# Reading a helical interface on a Rap1a/Tai immunity protein

The target is a Rap1a/Tai family immunity protein from Enterobacterales; the sequence may be one domain of it.

Target sequence: MNMKRFLFFVGIFAFSFAVNAKSTNGNDLYDWSKSSDRMLNSRSGDDESFKSGLYMGYVTGAVDIMYVSGMICPPENATSGQMLDVVKLYLENHPERRADGASLIMNAALRSAFPCKK

The binder is a 68-residue minibinder, built from helices.

Starting binder sequence: MKFEELIEQLPPYIREIAKEAYERFPEYVKDSENPEKKVEKMLLGYLFYAAESNPELKRLLEKFLEEL

Here is the predicted structure of the unmutated complex.
């Protein structure tokens, strides 16, 4: 029995069903870091609190994980607010890097500010 | 997917690290208008960083965000 029955291509509607699954980058971090400033100028909305929370969490995660991995050595009395400011200042001073992945931004900013002794 | 479902699907060692961090977050935001919501967003941001080296966790977080 010779079935040359051809597989038919279901007309694949090849539109990407993937929503724009955003990789976090420096533009995202910068927007999140600025949301607290906007909260001062307008009624605190869920959107601004959401972005501010994302920023604080992301930086805290980077500090925690990089510290336990031995990648950064902040002083004993460094504060979480200081870490947030270090990263925000880096993003402000380096607009050309904002398209980079957010973890690259964390590495650059935090390792420069808190290098470990050799 | 709900936020509680996300937490239960975390890999065990990530779940433990995230729980320790989550215990610290309320103090950071105690003066916020809606501190409980902000703590949840801090945990989400924390996990975005942790996912940089964990493709399973990254896919899980992307799925969670698409359903919000």
């Amino acid at each position: 029995m010779n079935m040359k029955r051809f597989l038919f291509f279901v007309g694949i509607f090849a539109f990407s069903f993937a929503v724009n699954a955003k990789s976090t980058n420096g533009n995202d971090l910068y927007d999140w870091s600025k949301s607290s400033d906007r909260m001062l100028n307008s009624r605190s909305g869920d959107d601004e609190s959401f972005k501010s929370g994302l920023y604080m969490g992301y930086v805290t995660g980077a500090v925690d994980i990089m510290y336990v991995s031995g990648m950064i050595c902040p002083p004993e009395n460094a504060t979480s607010g200081q870490m947030l400011d270090v990263v925000k200042l880096y993003l402000e001073n380096h607009p050309e890097r904002r398209a980079d992945g957010a973890s690259l931004i964390m590495n650059a900013a935090l390792r420069s500010a808190f290098p470990c002794k050799k | 997917m709900k936020f509680e479902e996300l937490i239960e699907q975390l890999p065990p060692y990530i779940r433990e690290i995230a729980k320790e961090a989550y215990e610290r977050f309320p103090e950071y935001v105690k003066d916020s208008e809606n501190p409980e919501k902000k703590v949840e967003k801090m945990l989400l941001g924390y996990l975005f960083y942790a996912a940089e080296s964990n493709p399973e966790l990254k896919r899980l977080l992307e799925k969670f965000l698409e359903e919000l």

Every structure and every binding effect described here comes from computation, not from an experiment, and whether any of these designs really binds is unknown.

The starting design lays its helices 2 and 3 across helical surface of the target. On helix 2, binder R24 forms a salt bridge with target D64, while Y28 and V29 rest on S80 and M56. Helix 3 does more of the work. K37 pairs with the acidic D46, K38 hydrogen-bonds to S52, and K41 and M42 lie over F50, G53 and M56. Further along, Y46 reaches D64, F48 covers L54 and Y58, and Y49 fills a pocket lined by Y58, G61, A62, I65, S103 and M106. E52 adds a hydrogen bond to Y58.

Each variant below is compared with the incumbent, the best-ranked design so far.

## G45K

What happens if the glycine at position 45, in the middle of binder helix 3, becomes a lysine?

G45K ranks far worse than the incumbent, which stays the starting design. G45 sits close to target L54, G57 and Y58 with only slight contact, and with lysine there the prediction no longer settles on a trustworthy way of binding. A likely reason is size: a long, charged side chain has to fit where there was almost none.

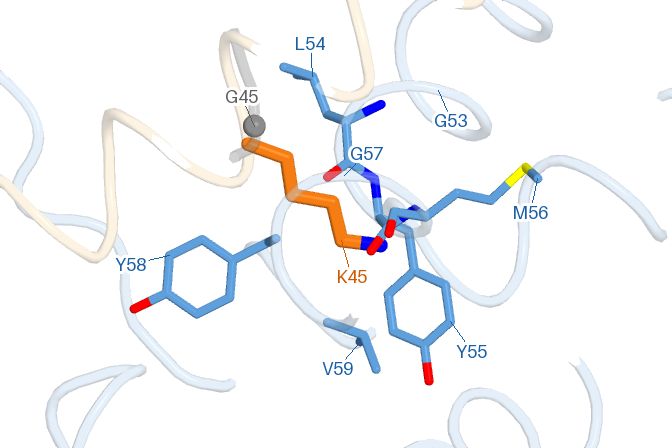
G45K on the earlier design's pose, near target L54, G57 and Y58, with the old side chain gray, the new one orange and the target's residues blue. Dashes in these pictures mark polar contacts in a single prediction; the description keeps to bonds found in a majority of the models.

## R24T/E62T

How does the design respond when R24 on helix 2 and E62 on helix 4 both become threonine?

The pair ranks far worse, and the incumbent is unchanged. R24 holds the salt bridge to target D64, whereas E62 has no lasting contact with the target. The double variant yields no dependable pose. Threonine carries no charge to pair with D64, which probably hurts, but the two changes came together and their shares cannot be separated.

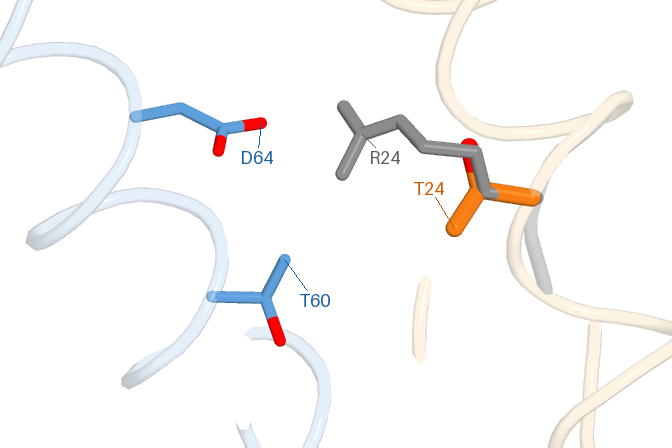
R24T on the earlier design's pose, with target T60 and D64.

## F48K

Can the phenylalanine at position 48 of helix 3 be exchanged for lysine?

F48K ranks far worse, so the starting design remains the incumbent. F48 lies against target L54 and Y58, a greasy and an aromatic neighbor. With lysine, the predicted complex loses its reliable arrangement. Plausibly, a charged chain is a poor substitute for an aromatic ring on this surface.

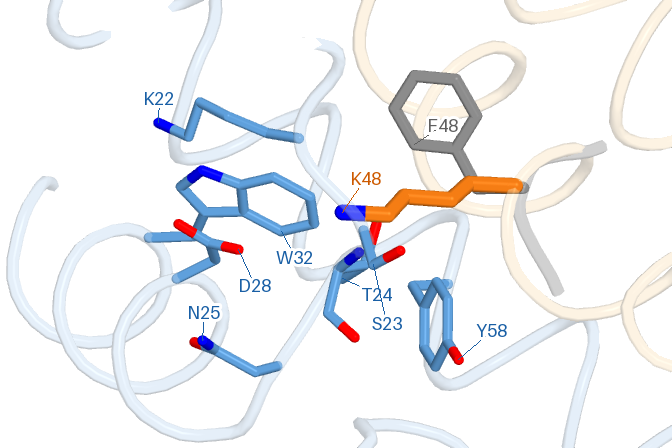
F48K on the earlier design's pose, near target W32 and Y58.

## Y49H/E66D

What if Y49 on helix 3 becomes histidine while E66 on helix 4 is shortened to aspartate?

This variant ranks far worse and is not carried forward. Y49 is the residue with the most target neighbors, touching Y58, G61, A62, I65, S103 and M106; E66 has no stable partner there. No pose can be trusted after the changes. Histidine's smaller, more polar ring may fill the pocket less well, though E66D cannot be cleared of blame.

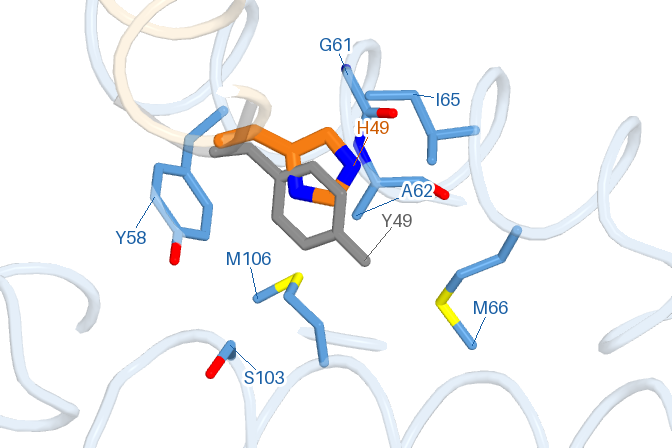
Y49H on the earlier design's pose, among target Y58, I65, S103 and M106.

## Y49F

And if Y49 keeps its ring but loses only its hydroxyl, as phenylalanine?

Y49F ranks worse, a plainer setback than the collapses above, and the incumbent stands. F49 touches the same six target residues that Y49 did, so the contacts do not explain the drop. Since the hydroxyl is all that is removed, it presumably contributes something the contacts do not show.

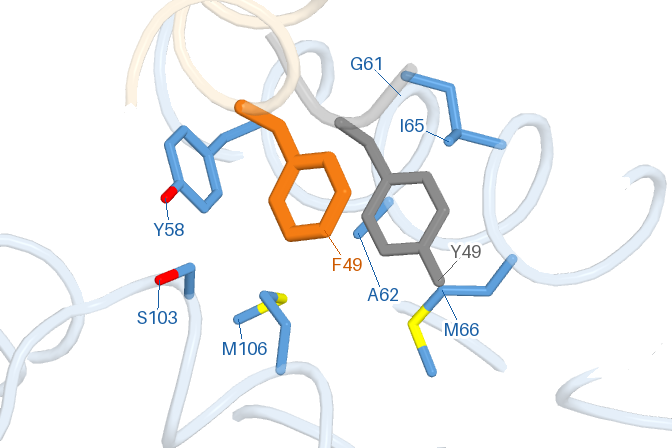
Y49F beside target Y58, G61, A62, I65, S103 and M106.

## K38V/Y49V

What do two valines do on helix 3, one replacing K38 and the other Y49?

The double variant ranks far worse, leaving the incumbent in place. K38 hydrogen-bonds to target S52 and lies along S52 and G53, while Y49 fills its six-residue pocket. Neither set of contacts can be relied on afterward. Valine cannot make K38's side-chain hydrogen bond and is much smaller than tyrosine, so either change could be harmful; the pair does not say which matters more.

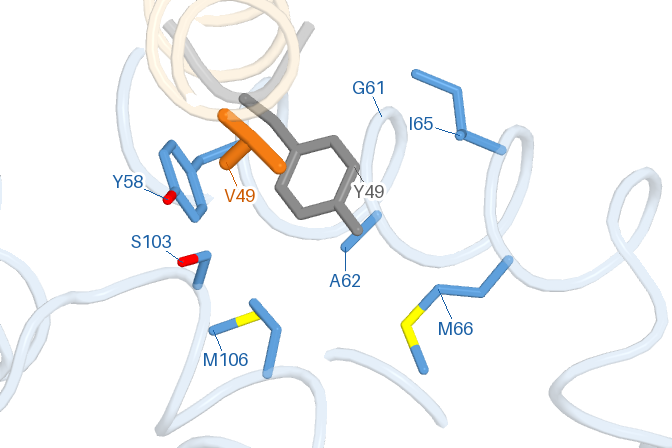
Y49V on the earlier design's pose, among target Y58, I65, S103 and M106.

## F48V

Is it enough for position 48 to be hydrophobic, with valine in place of phenylalanine?

F48V ranks far worse, and the starting design is still the incumbent. The contacts of F48 with target L54 and Y58 give way to a complex with no convincing placement. Valine is greasy but small and has no ring, which suggests that bulk or aromaticity counts here as well as hydrophobicity.

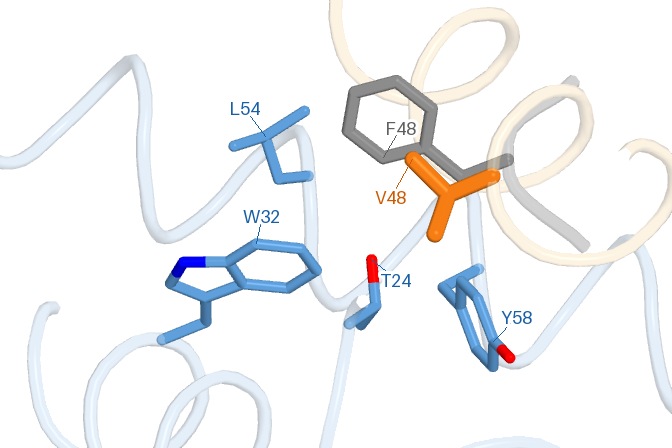
F48V on the earlier design's pose, with target W32, L54 and Y58.

## E62D

What does shortening the acidic side chain at position 62, on helix 4, do by itself?

E62D ranks better and becomes the new incumbent. Neither the glutamate nor the aspartate keeps a steady contact with the target, so the interface offers no explanation. The charge is retained and the chain is one carbon shorter; how that helps remains open.

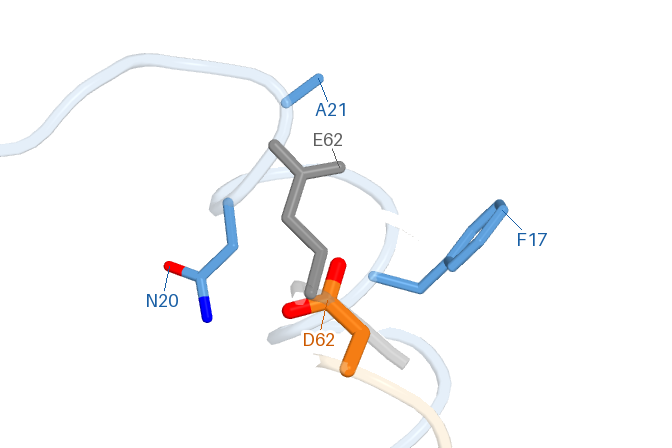
E62D, with target F17, N20 and A21 drawn nearby.

## F48K with D62 in place

Does lysine at position 48 fare differently now that the binder carries D62?

It ranks far worse than the incumbent, which keeps its phenylalanine. In this background F48 touches target W32 as well as L54 and Y58, so there is more aromatic surface around it. Lysine again leaves the prediction without a firm pose, consistent with a charged chain replacing a ring poorly.

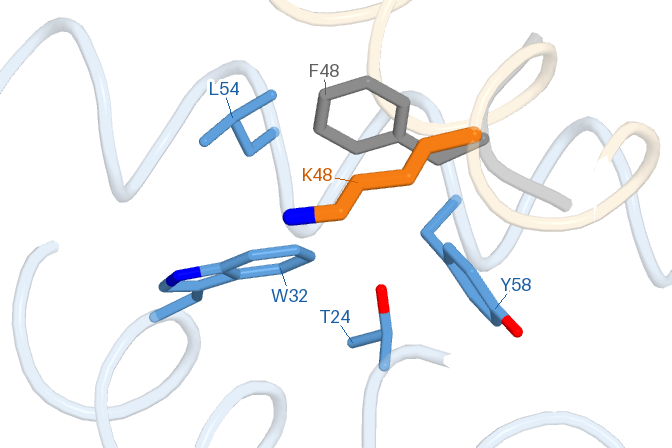
F48K on the pose of the design carrying D62, with target W32, L54 and Y58.

## I17L/E52D

What follows when I17 on helix 2 becomes leucine and E52 on helix 3 becomes aspartate?

The pair ranks better, and both changes enter the new incumbent alongside D62. I17 only grazes target D64 and V68, while L17 settles firmly against V68. E52's side chain hydrogen-bonds to the backbone of T24 and lies against S103; D52 keeps the S103 contact and hydrogen-bonds to that serine instead. Leucine's different branching may suit V68 better, but the gain belongs to the pair until something separates them.

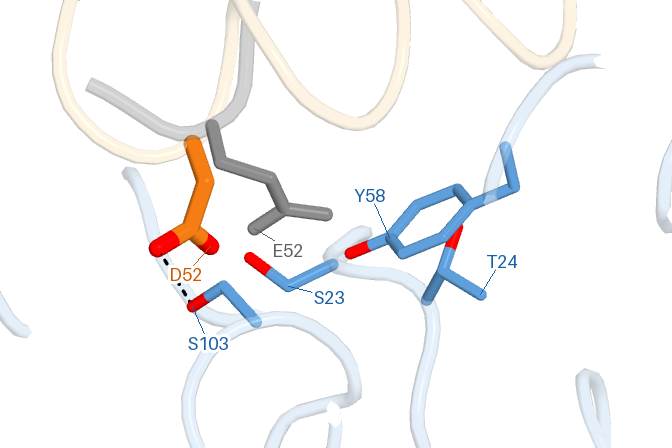
E52D, with target S23, T24, Y58 and S103.

## L17N

How much does it matter that the new residue at position 17 is greasy, if asparagine replaces it?

L17N ranks far worse, and the incumbent keeps leucine. The contact with target V68 disappears, and N17 finds no steady replacement. Elsewhere, K37 leaves F50 and K41 leaves L54. A polar side chain is a poor match for valine, which probably contributes. This supports leucine over asparagine, but does not show how much I17L alone had gained.

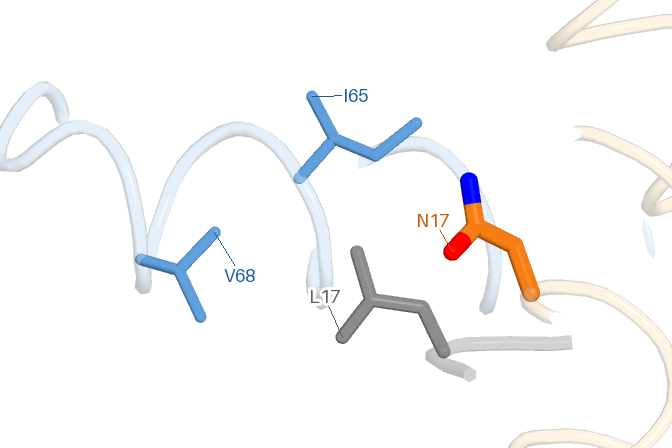
L17N, near target I65 and V68.

## F48K with L17, D52 and D62 in place

Could the improved surroundings now accept lysine at position 48?

F48K ranks far worse once more, and the incumbent is untouched. F48 still covers target W32, L54 and Y58 before the change, and no credible pose survives it. The same inference holds: on its own, the charged lysine does not replace what the aromatic ring offers.

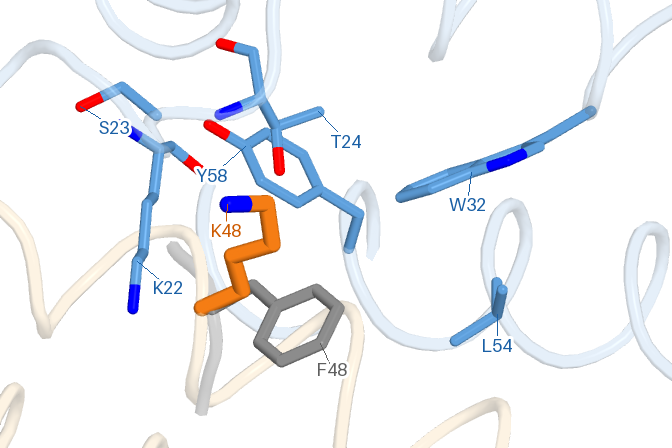
F48K on the pose of the design carrying L17, D52 and D62, with target W32, L54 and Y58.

## K41Y

Can K41 on helix 3 give up its charge and become tyrosine?

K41Y ranks about level with the incumbent, which is kept. K41 lies over target F50, G53 and L54; Y41 holds F50 and G53, drops L54 and picks up S49. The pose shifts, with Y28 gaining S80 and K37 losing F50. An aromatic ring can also cover this patch, which may be why little changes overall.

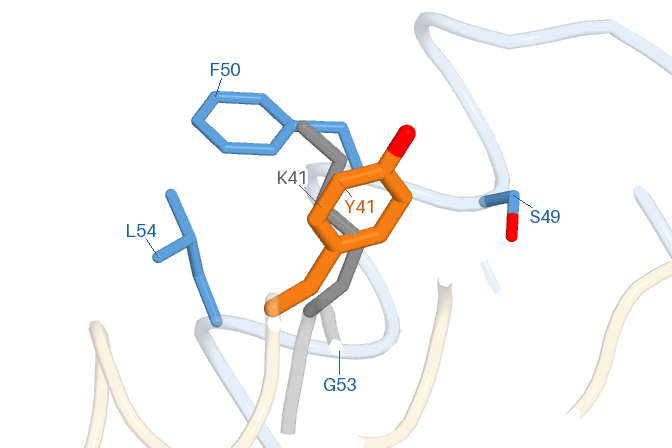
K41Y, with target S49, F50, G53 and L54.

## P26K

What if the proline at position 26 of helix 2 becomes lysine?

P26K ranks worse, and the incumbent remains. Position 26 has no steady target contact before or after. Y28 even gains M56, and K38 gains M39, so the contacts do not account for the loss. A cause within the binder itself is possible but not shown.

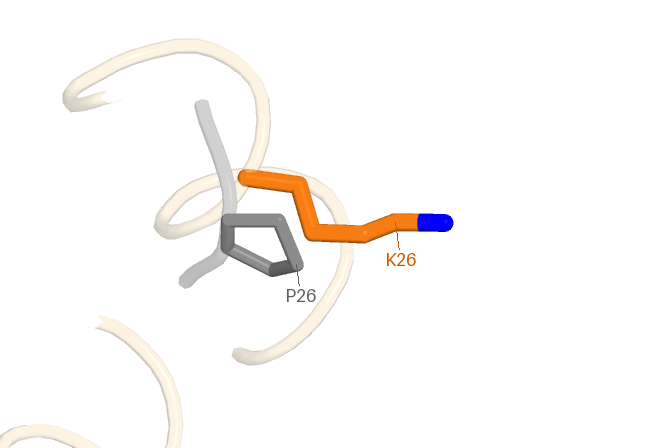
P26K, where no target residue is close enough to be drawn.

## I14S/K41R

How does the design take serine at I14 on helix 2 together with arginine at K41 on helix 3?

It ranks far worse, and neither change is kept. I14's contact with target I65 vanishes, while R41 retains F50 and G53 but not L54. Y28 gains S80 and L44 gains F50 and L54, yet L17 loses V68, K37 loses F50, and Y46 loses its backbone hydrogen bond with G57. Small, polar serine is a weak match for isoleucine, a likely contributor, though the changes are not separated.

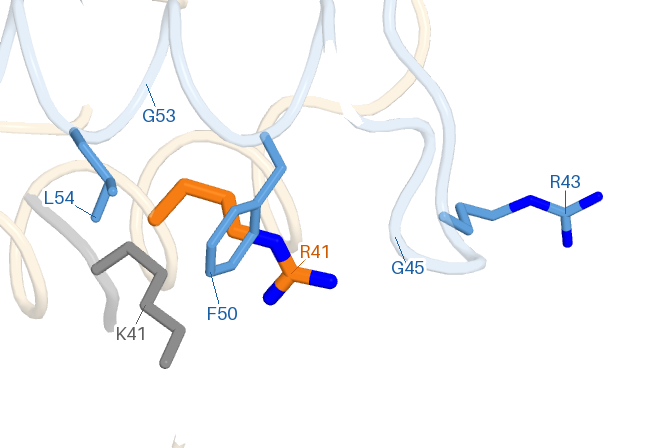
K41R, with target F50, G53 and L54.

## K41Y/F48K

What happens to lysine at position 48 when tyrosine sits at position 41 as well?

The pair ranks about the same as the incumbent, which therefore stays. Y41 again covers target S49, F50 and G53. K48 keeps W32 and Y58 but loses L54; D52 trades its hydrogen bond with S103 for one with Y58, and K37 loses F50. Perhaps the added ring at 41 offsets the one lost at 48, but the contacts do not prove it.

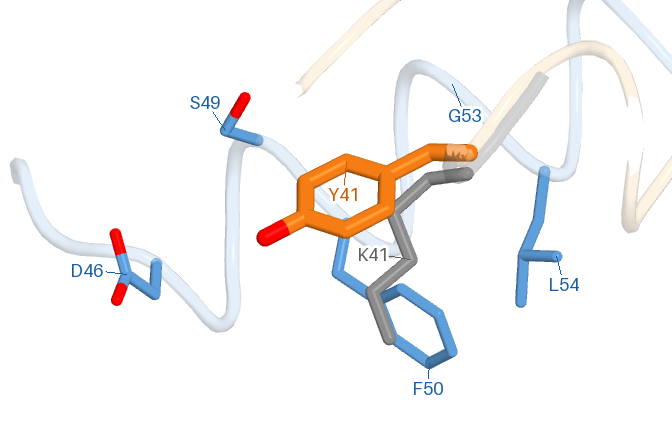
K41Y from the double variant, with target D46, S49, F50 and G53.

## The best design and what this target wants

The best-ranked design is the start plus I17L, E52D and E62D. It ranks far better than the start, and its predicted interface is confident.

Final binder sequence: MKFEELIEQLPPYIRELAKEAYERFPEYVKDSENPEKKVEKMLLGYLFYAADSNPELKRLLDKFLEEL

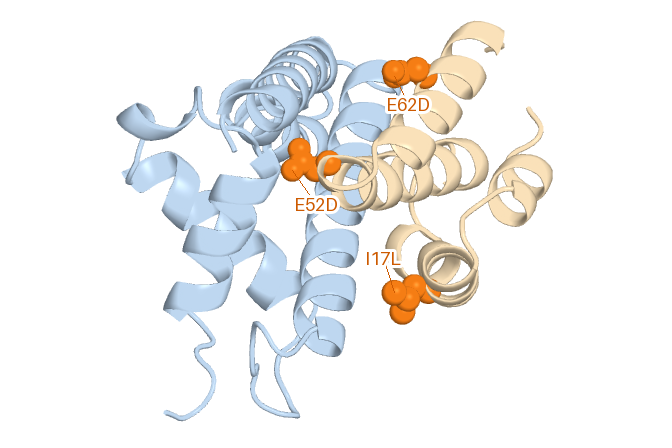
The whole final complex, target pale blue and binder pale orange, with the side chains that differ from the start as orange spheres.

The predictions favor a binder whose helix 3 carries most of the interface. At position 49 they favor tyrosine: even phenylalanine ranks worse, and the histidine and valine variants, each with a second change, fall much further. At 48 they favor phenylalanine over valine or lysine, although lysine holds its place when 41 is tyrosine. Position 41 itself accepts lysine or tyrosine; arginine was seen only beside I14S, so its own effect is unknown. Position 45 is best left as glycine, since lysine there ranks far worse.

On helix 2, a greasy residue at 17 suits target V68, and asparagine is to be avoided. Isoleucine at 14 facing I65, and a positive charge at 24 facing D64, both look worth keeping, but their losses were seen only in pairs. Aspartate at 52 can reach S103, though its benefit is tied to I17L. Finally, P26 and D62 are favored without touching the target steadily, a reminder that contacts alone do not explain every ranking.